# Fitting a nanobody to the E2 subunit of acetoin dehydrogenase

The surface this nanobody covers consists of a short strand near the target's N-terminus, the largely hydrophobic loop that follows it, and a neighbouring strand, with charged side chains around the edges. The target is the dihydrolipoamide acetyltransferase component (E2) of the acetoin dehydrogenase complex from Bacillota.

Target sequence: MATEIIMPTLGLTMTEGTVDTWLKGEGDQVEKGEAVCTISSEKLSHDVEAPAEGTLIKILVPTGEVAPCKDAIGLIGEPGEEVSSKTEKKTQPKKLQKNHQTKNLNL

Starting nanobody: QVQLQESGGGLVQPGGSLRLSCAASGSISSKDVLGWYRQAPGKQREPVAISLSASITEYAEPVKGRFTISRDNAQNKVYLQMNSLKPEDTAVYYCWLYSLSTQLESWGQGTQVTVSS

Structure prediction before any mutation:
Amino acid sequence: MATEIIMPTLGLTMTEGTVDTWLKGEGDQVEKGEAVCTISSEKLSHDVEAPAEGTLIKILVPTGEVAPCKDAIGLIGEPGEEVSSKTEKKTQPKKLQKNHQTKNLNL
Amino acid sequence: QVQLQESGGGLVQPGGSLRLSCAASGSISSKDVLGWYRQAPGKQREPVAISLSASITEYAEPVKGRFTISRDNAQNKVYLQMNSLKPEDTAVYYCWLYSLSTQLESWGQGTQVTVSS
Repeated sequence: MATEIIMPTLGLTMTEGTVDTWLKGEGDQVEKGEAVCTISSEKLSHDVEAPAEGTLIKILVPTGEVAPCKDAIGLIGEPGEEVSSKTEKKTQPKKLQKNHQTKNLNL
Repeated sequence: QVQLQESGGGLVQPGGSLRLSCAASGSISSKDVLGWYRQAPGKQREPVAISLSASITEYAEPVKGRFTISRDNAQNKVYLQMNSLKPEDTAVYYCWLYSLSTQLESWGQGTQVTVSS
């Protein structure tokens, strides 16, 4: 099962971020908490860390490209794990918990 | 996943002050983005303040200079000091946490702030 690396929300008005550089390449092993890329907004830059250990199997948003906050920018999984399994994760919100998630459609 | 609970809301006169508290059920770390949102009757929820770190904060224009977000990671709390309150600040205020390490966000249940003479 692939784990998504998400463009974080780092600012009050931040709606998107730029991936400044990837620190890891596709096929690299990553540990939980290891910096995998640097992103920036108009106001700041910040490292994005791997949320889980595994292999960086796919870069979805290459260096220099922009992604909306909360969108996946990369995938961590097992070597050879198919990218198509990501469709099930992207079509189902990971936020199936408290009702506050239904309240934040525009937040 | 961290659970959040707000407190400190209430009724206050214009020009008054309130301090909102938000207690987290788990550890708050330097890798957590913390914030406050609010929702007035009939309006969409809007951001109020965000703390990326102890020293990096951002405020919505209507509250700049009046509101201060702070965090106490040792006590697993985040605060919103609200000064010079105005009737337009009347809303339900929600605590928000985004974990940069897990990529999960959490919301509190909300606390009512009413500014009225």

Every structure and binding effect here is computed, and none is measured. Numbering runs sequentially along each chain, without an antibody scheme. Each trial is compared with the template, the best design up to that point, and substitutions are always in the binder.

## CDR2 and the far end of CDR3

Trial 1. Do L52->V in CDR2 and Q103->H in CDR3 together weaken binding?

Result: No, they are predicted to strengthen it. The shorter V52 keeps target L10 but gives up L44 and H46. H103, like the glutamine, lies against target I5, I6 and P51, but its hydrogen bonds move from the backbone of E4 and I6 to that of I6 and E49. Linking the two strands may help, though neither substitution can be credited alone. Both enter the template.

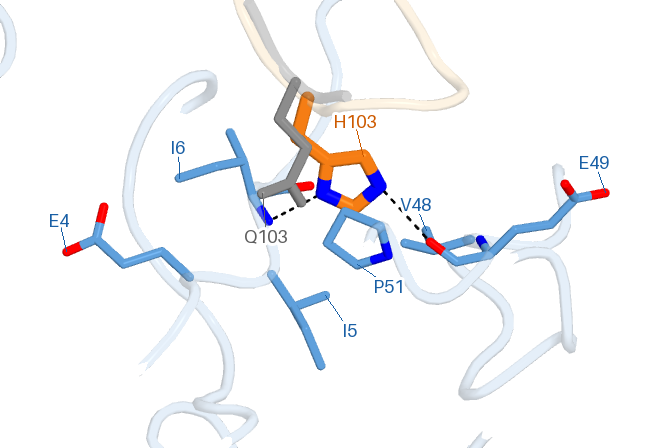
Q103->H beside target E4, I5, I6, E49 and P51, with the old side chain gray, the new one orange and target residues blue. Throughout, dashed lines are the polar contacts of just the one model drawn; the text goes by what most predictions agree on, which may be fewer bonds.

Trial 2. Does E105->D in CDR3 give the target a stronger partner?

Result: No, a far weaker one by prediction. E105 rests against target K70 and forms a salt bridge with it, whereas the variant cannot be placed reliably. Aspartate keeps the charge but is one carbon shorter, so reach probably matters.

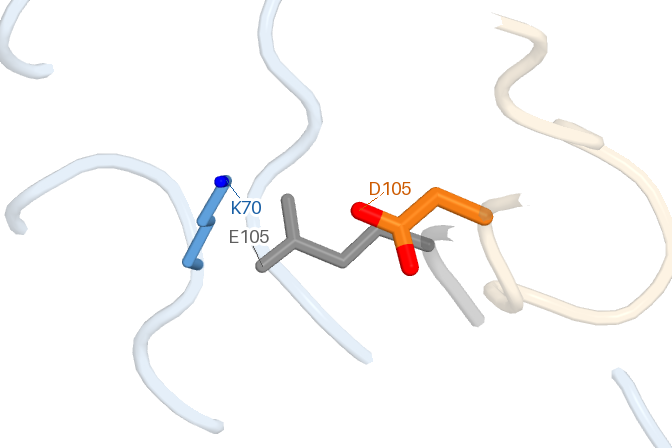
E105->D near target K70.

## CDR1 and the neighbouring loops

Trial 3. Is S29->R in CDR1 with L100->M in CDR3 a gain or a loss for binding?

Result: Seemingly a loss, in the model. Serine had no lasting contact, while R29 forms a salt bridge with target E49. M100 leaves target L10 for P8 and H46. Elsewhere, binder V52 reaches target L44, and binder E105 fits less closely against K70. The added bridge apparently fails to offset the rearrangement.

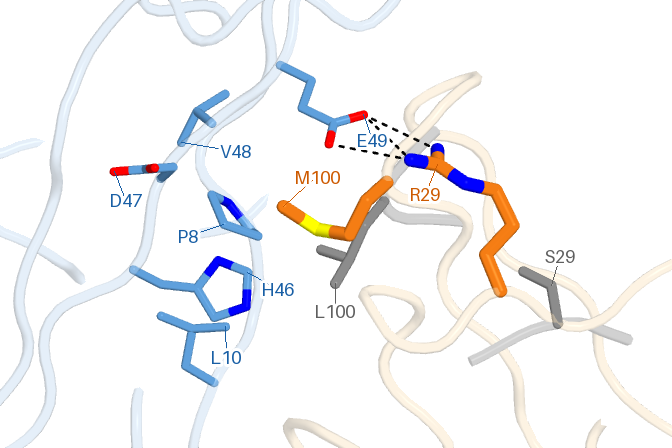
S29->R and L100->M with target P8, L10, H46 and E49.

Trial 4. How does K31->N in CDR1 look for binding?

Result: Poor; predicted binding deteriorates sharply. K31 forms a salt bridge with target E49, which the short, neutral asparagine cannot do. No dependable pose emerges, suggesting that this charge pair helps anchor the nanobody.

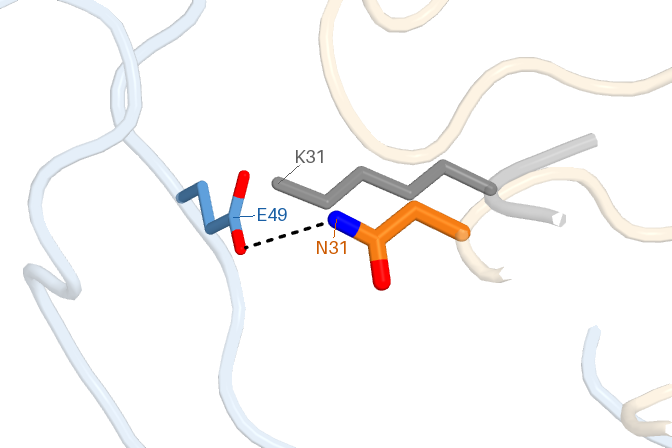
K31->N near target E49.

Trial 5. Does L104->G in CDR3 compromise binding?

Result: Yes, in the prediction it does. Neither residue touches the target consistently. Binder K31 settles closer to target E49, while binder E105 loosens against K70. Glycine may make the stretch between binder H103 and E105 too flexible.

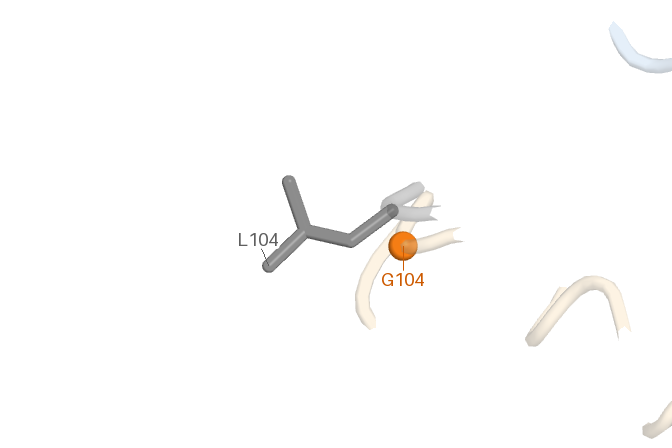
L104->G, with no target residue close enough to be drawn.

Trial 6. Does V52->M in CDR2 weaken binding?

Result: Yes, it is expected to. Both side chains touch target L10, so the contacts do not explain the difference. The flexible methionine may cost more to hold still while finding no new partner.

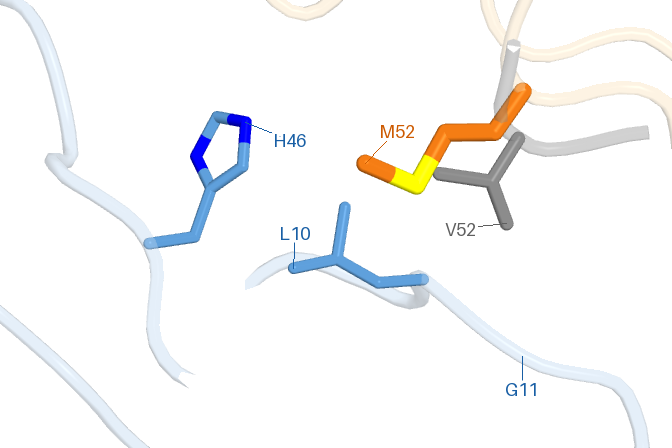
V52->M beside target L10, G11 and H46.

Trial 7. Does K31->N with S53->T in CDR2 make a stronger partner?

Result: No, a weaker one as modelled. N31 hydrogen-bonds to target E49, probably a poor replacement for the salt bridge. Position 53 makes no stable contact as either residue, so it is unclear why this loss is milder than with K31->N alone.

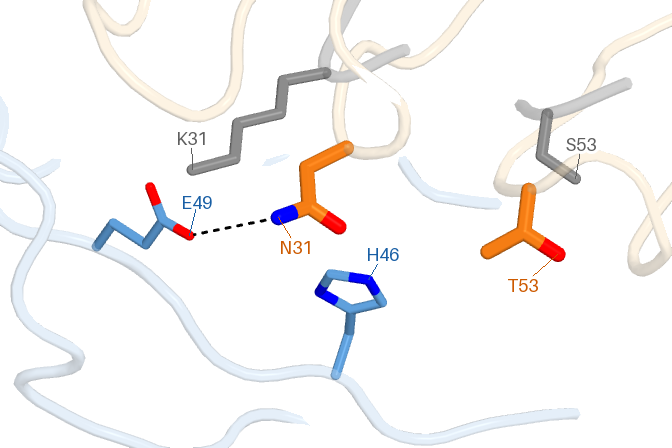
K31->N and S53->T with target H46 and E49.

## CDR3 over the target's proline loop

Trial 8. Is L100->F a gain or a loss?

Result: A large predicted loss. Leucine sits against target L10, while the phenylalanine variant has no trustworthy pose. A flat, rigid ring may fit this spot poorly, but there are no new contacts to inspect.

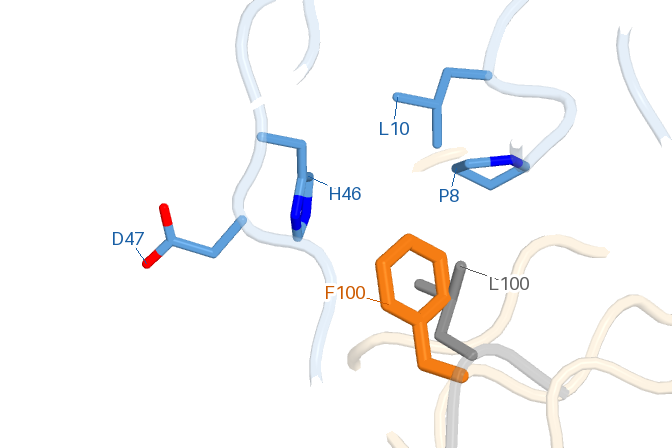
L100->F near target P8, L10, H46 and D47.

Trial 9. How does Y98->Q look for binding?

Result: Promising; predicted binding improves greatly. Tyrosine touches only target P8. Glutamine keeps that contact, extends to T9 and hydrogen-bonds to the T9 backbone. Its slim, flexible side chain seems able to bring an amide to a polar group that the ring does not engage. Q98 joins the template.

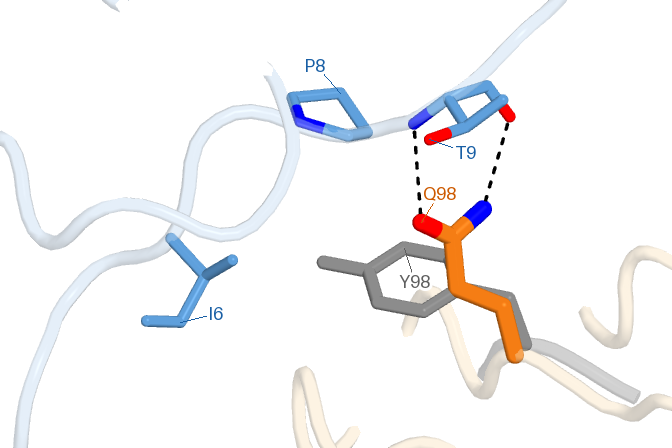
Y98->Q beside target I6, P8 and T9.

## The charged edges

Trial 10. Do S29->R and K31->N together compromise binding?

Result: Yes, severely, according to the prediction. The salt bridge from position 31 to target E49 disappears. R29, in place of a serine with no stable contact, only grazes E49, and N31 merely brushes H46 and E49. Binder L100 shifts from target L10 to P8, binder I56 meets L44, and binder E105 loosens against K70. A nearby positive charge apparently cannot stand in for the lysine.

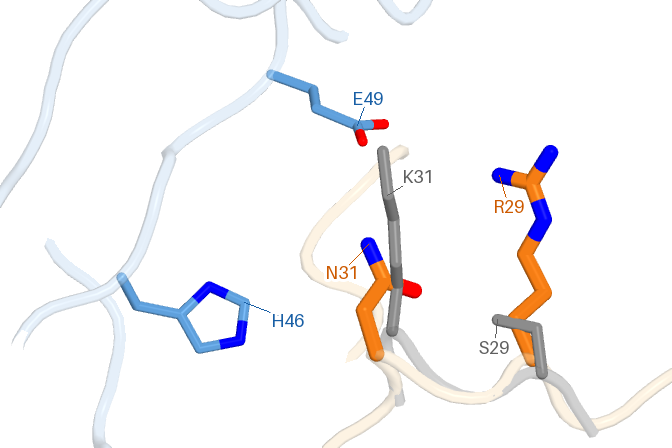
S29->R and K31->N near target H46 and E49, with the old binder laid onto the new pose.

Trial 11. Does E58->G in CDR2 weaken binding?

Result: Yes, the computed loss is large. E58 lies along target L12, hydrogen-bonds to its backbone and forms a salt bridge with K43. Glycine leaves only a faint touch on L12, and losing all these roles at once probably explains the drop.

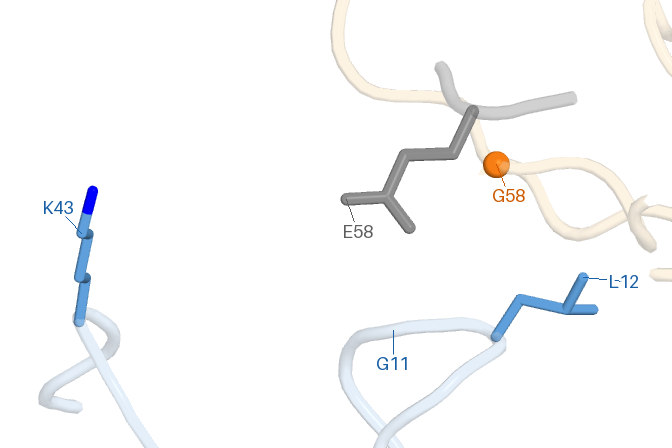
E58->G beside target G11, L12 and K43.

## Around target P8, T9 and L10

Trial 12. Does L100->W give the target a stronger partner?

Result: No, a weaker one is predicted. Tryptophan keeps leucine's contact with target L10 and adds P8 and H46, so covering more surface is not enough. It is larger than phenylalanine yet costs less, albeit on a newer template, so size alone is unlikely to be the explanation.

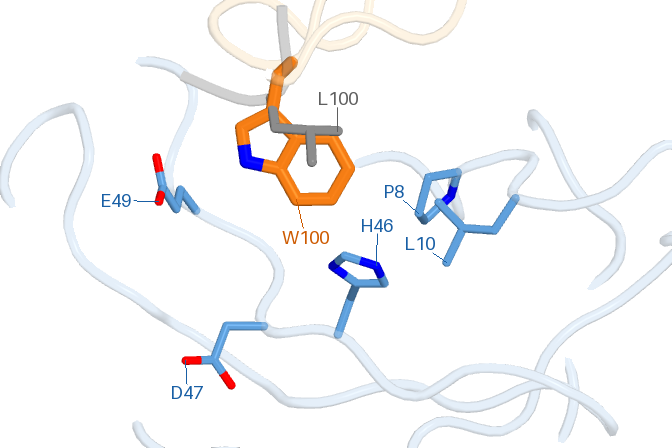
L100->W among target P8, L10, H46, D47 and E49.

Trial 13. Is L100->M by itself a gain or a loss?

Result: Seemingly neither; the model calls it a wash. Methionine trades target L10 for P8. Binder I56 also meets target L44, and the backbone of binder S101 hydrogen-bonds to target K32. A flexible, nonaromatic chain appears tolerable here, but the template keeps leucine.

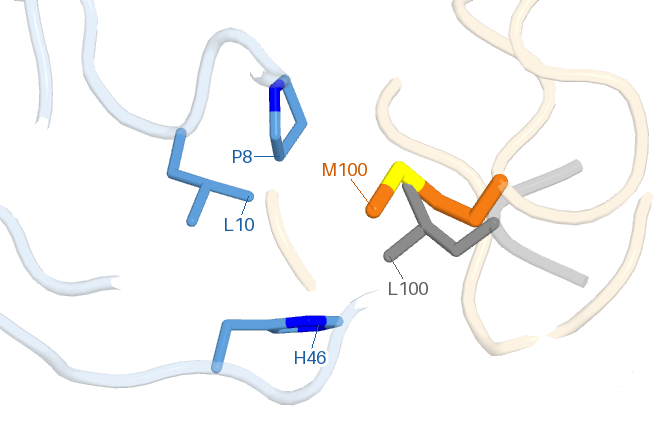
L100->M beside target P8, L10 and H46.

Trial 14. How does S29->R with L100->M look now that the template carries Q98?

Result: Unremarkable, with predicted binding about unchanged. M100 again moves from target L10 to P8, and R29, like the serine, finds no lasting partner. The same pair was a loss in trial 3, so its effect seems to depend on the surrounding design. Neither substitution is kept.

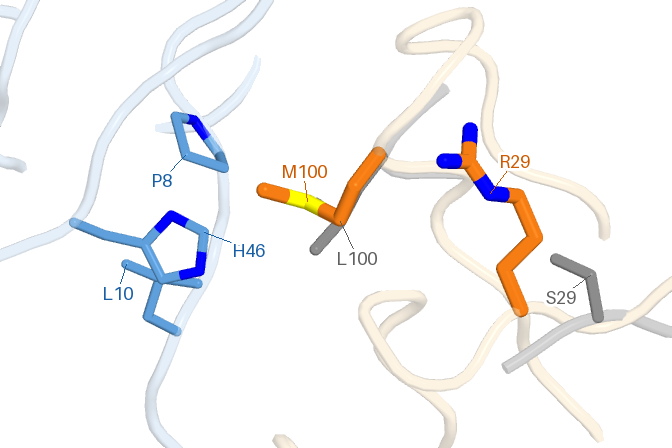
S29->R and L100->M with target P8, L10 and H46.

Trial 15. Does Q98->F compromise binding?

Result: Yes, modelled binding suffers. Phenylalanine touches target I6 and P8, and binder L100 also reaches P8, but the contact with T9 and the hydrogen bond to its backbone are gone. Both aromatic residues tried here miss T9, supporting the idea that glutamine's advantage lies there.

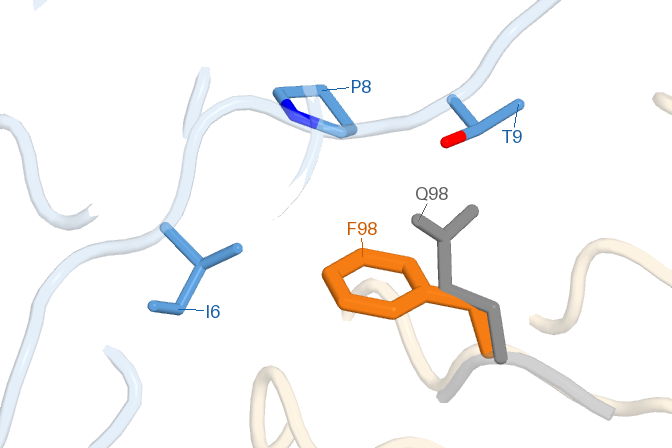
Q98->F beside target I6, P8 and T9.

Trial 16. Does V33->I in CDR1 weaken binding?

Result: Yes, it is predicted to. Valine only skims target T9 and L10. Isoleucine presses against L10, while binder L100 moves off it toward target H46. The extra carbon may simply displace an existing contact.

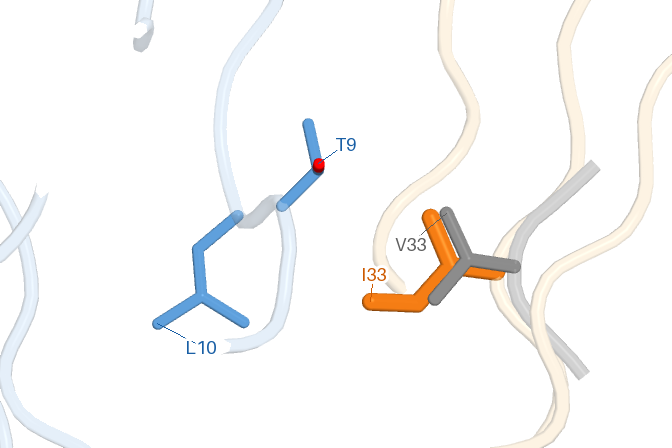
V33->I beside target T9 and L10.

## What this target wants from a binder

The best design carries L52->V, Y98->Q and Q103->H, and is predicted to bind far better than the starting nanobody, with a confidently modelled interface.

Final sequence: QVQLQESGGGLVQPGGSLRLSCAASGSISSKDVLGWYRQAPGKQREPVAISVSASITEYAEPVKGRFTISRDNAQNKVYLQMNSLKPEDTAVYYCWLQSLSTHLESWGQGTQVTVSS

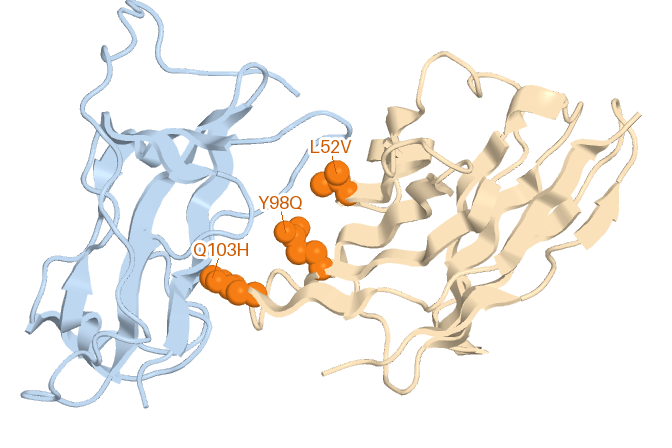
The whole final complex, with the target pale blue, the binder pale orange and side chains that differ from the start as orange spheres.

The predictions favor long, charged side chains at the edges: binder K31 for target E49, E58 for K43 and the L12 backbone, and E105 for K70. They also favor polar groups that reach exposed backbone, above all binder Q98 at target T9. Binder H103 plays a similar part at target I6 and E49, though its benefit is seen only together with V52.

The target's loop is best met by modest hydrophobic side chains, with binder V52 and L100 against L10. Methionine is tolerated at 100 once Q98 is present. Binder P47 and I50 at target L12, and W96 at T9, complete the cover but are untested.

The predictions argue against shortening or removing the charged anchors, aromatic rings at binder positions 98 and 100, methionine at 52, isoleucine at 33 and glycine at 104. On this surface, a well-placed hydrogen bond or salt bridge appears to be worth more than added bulk.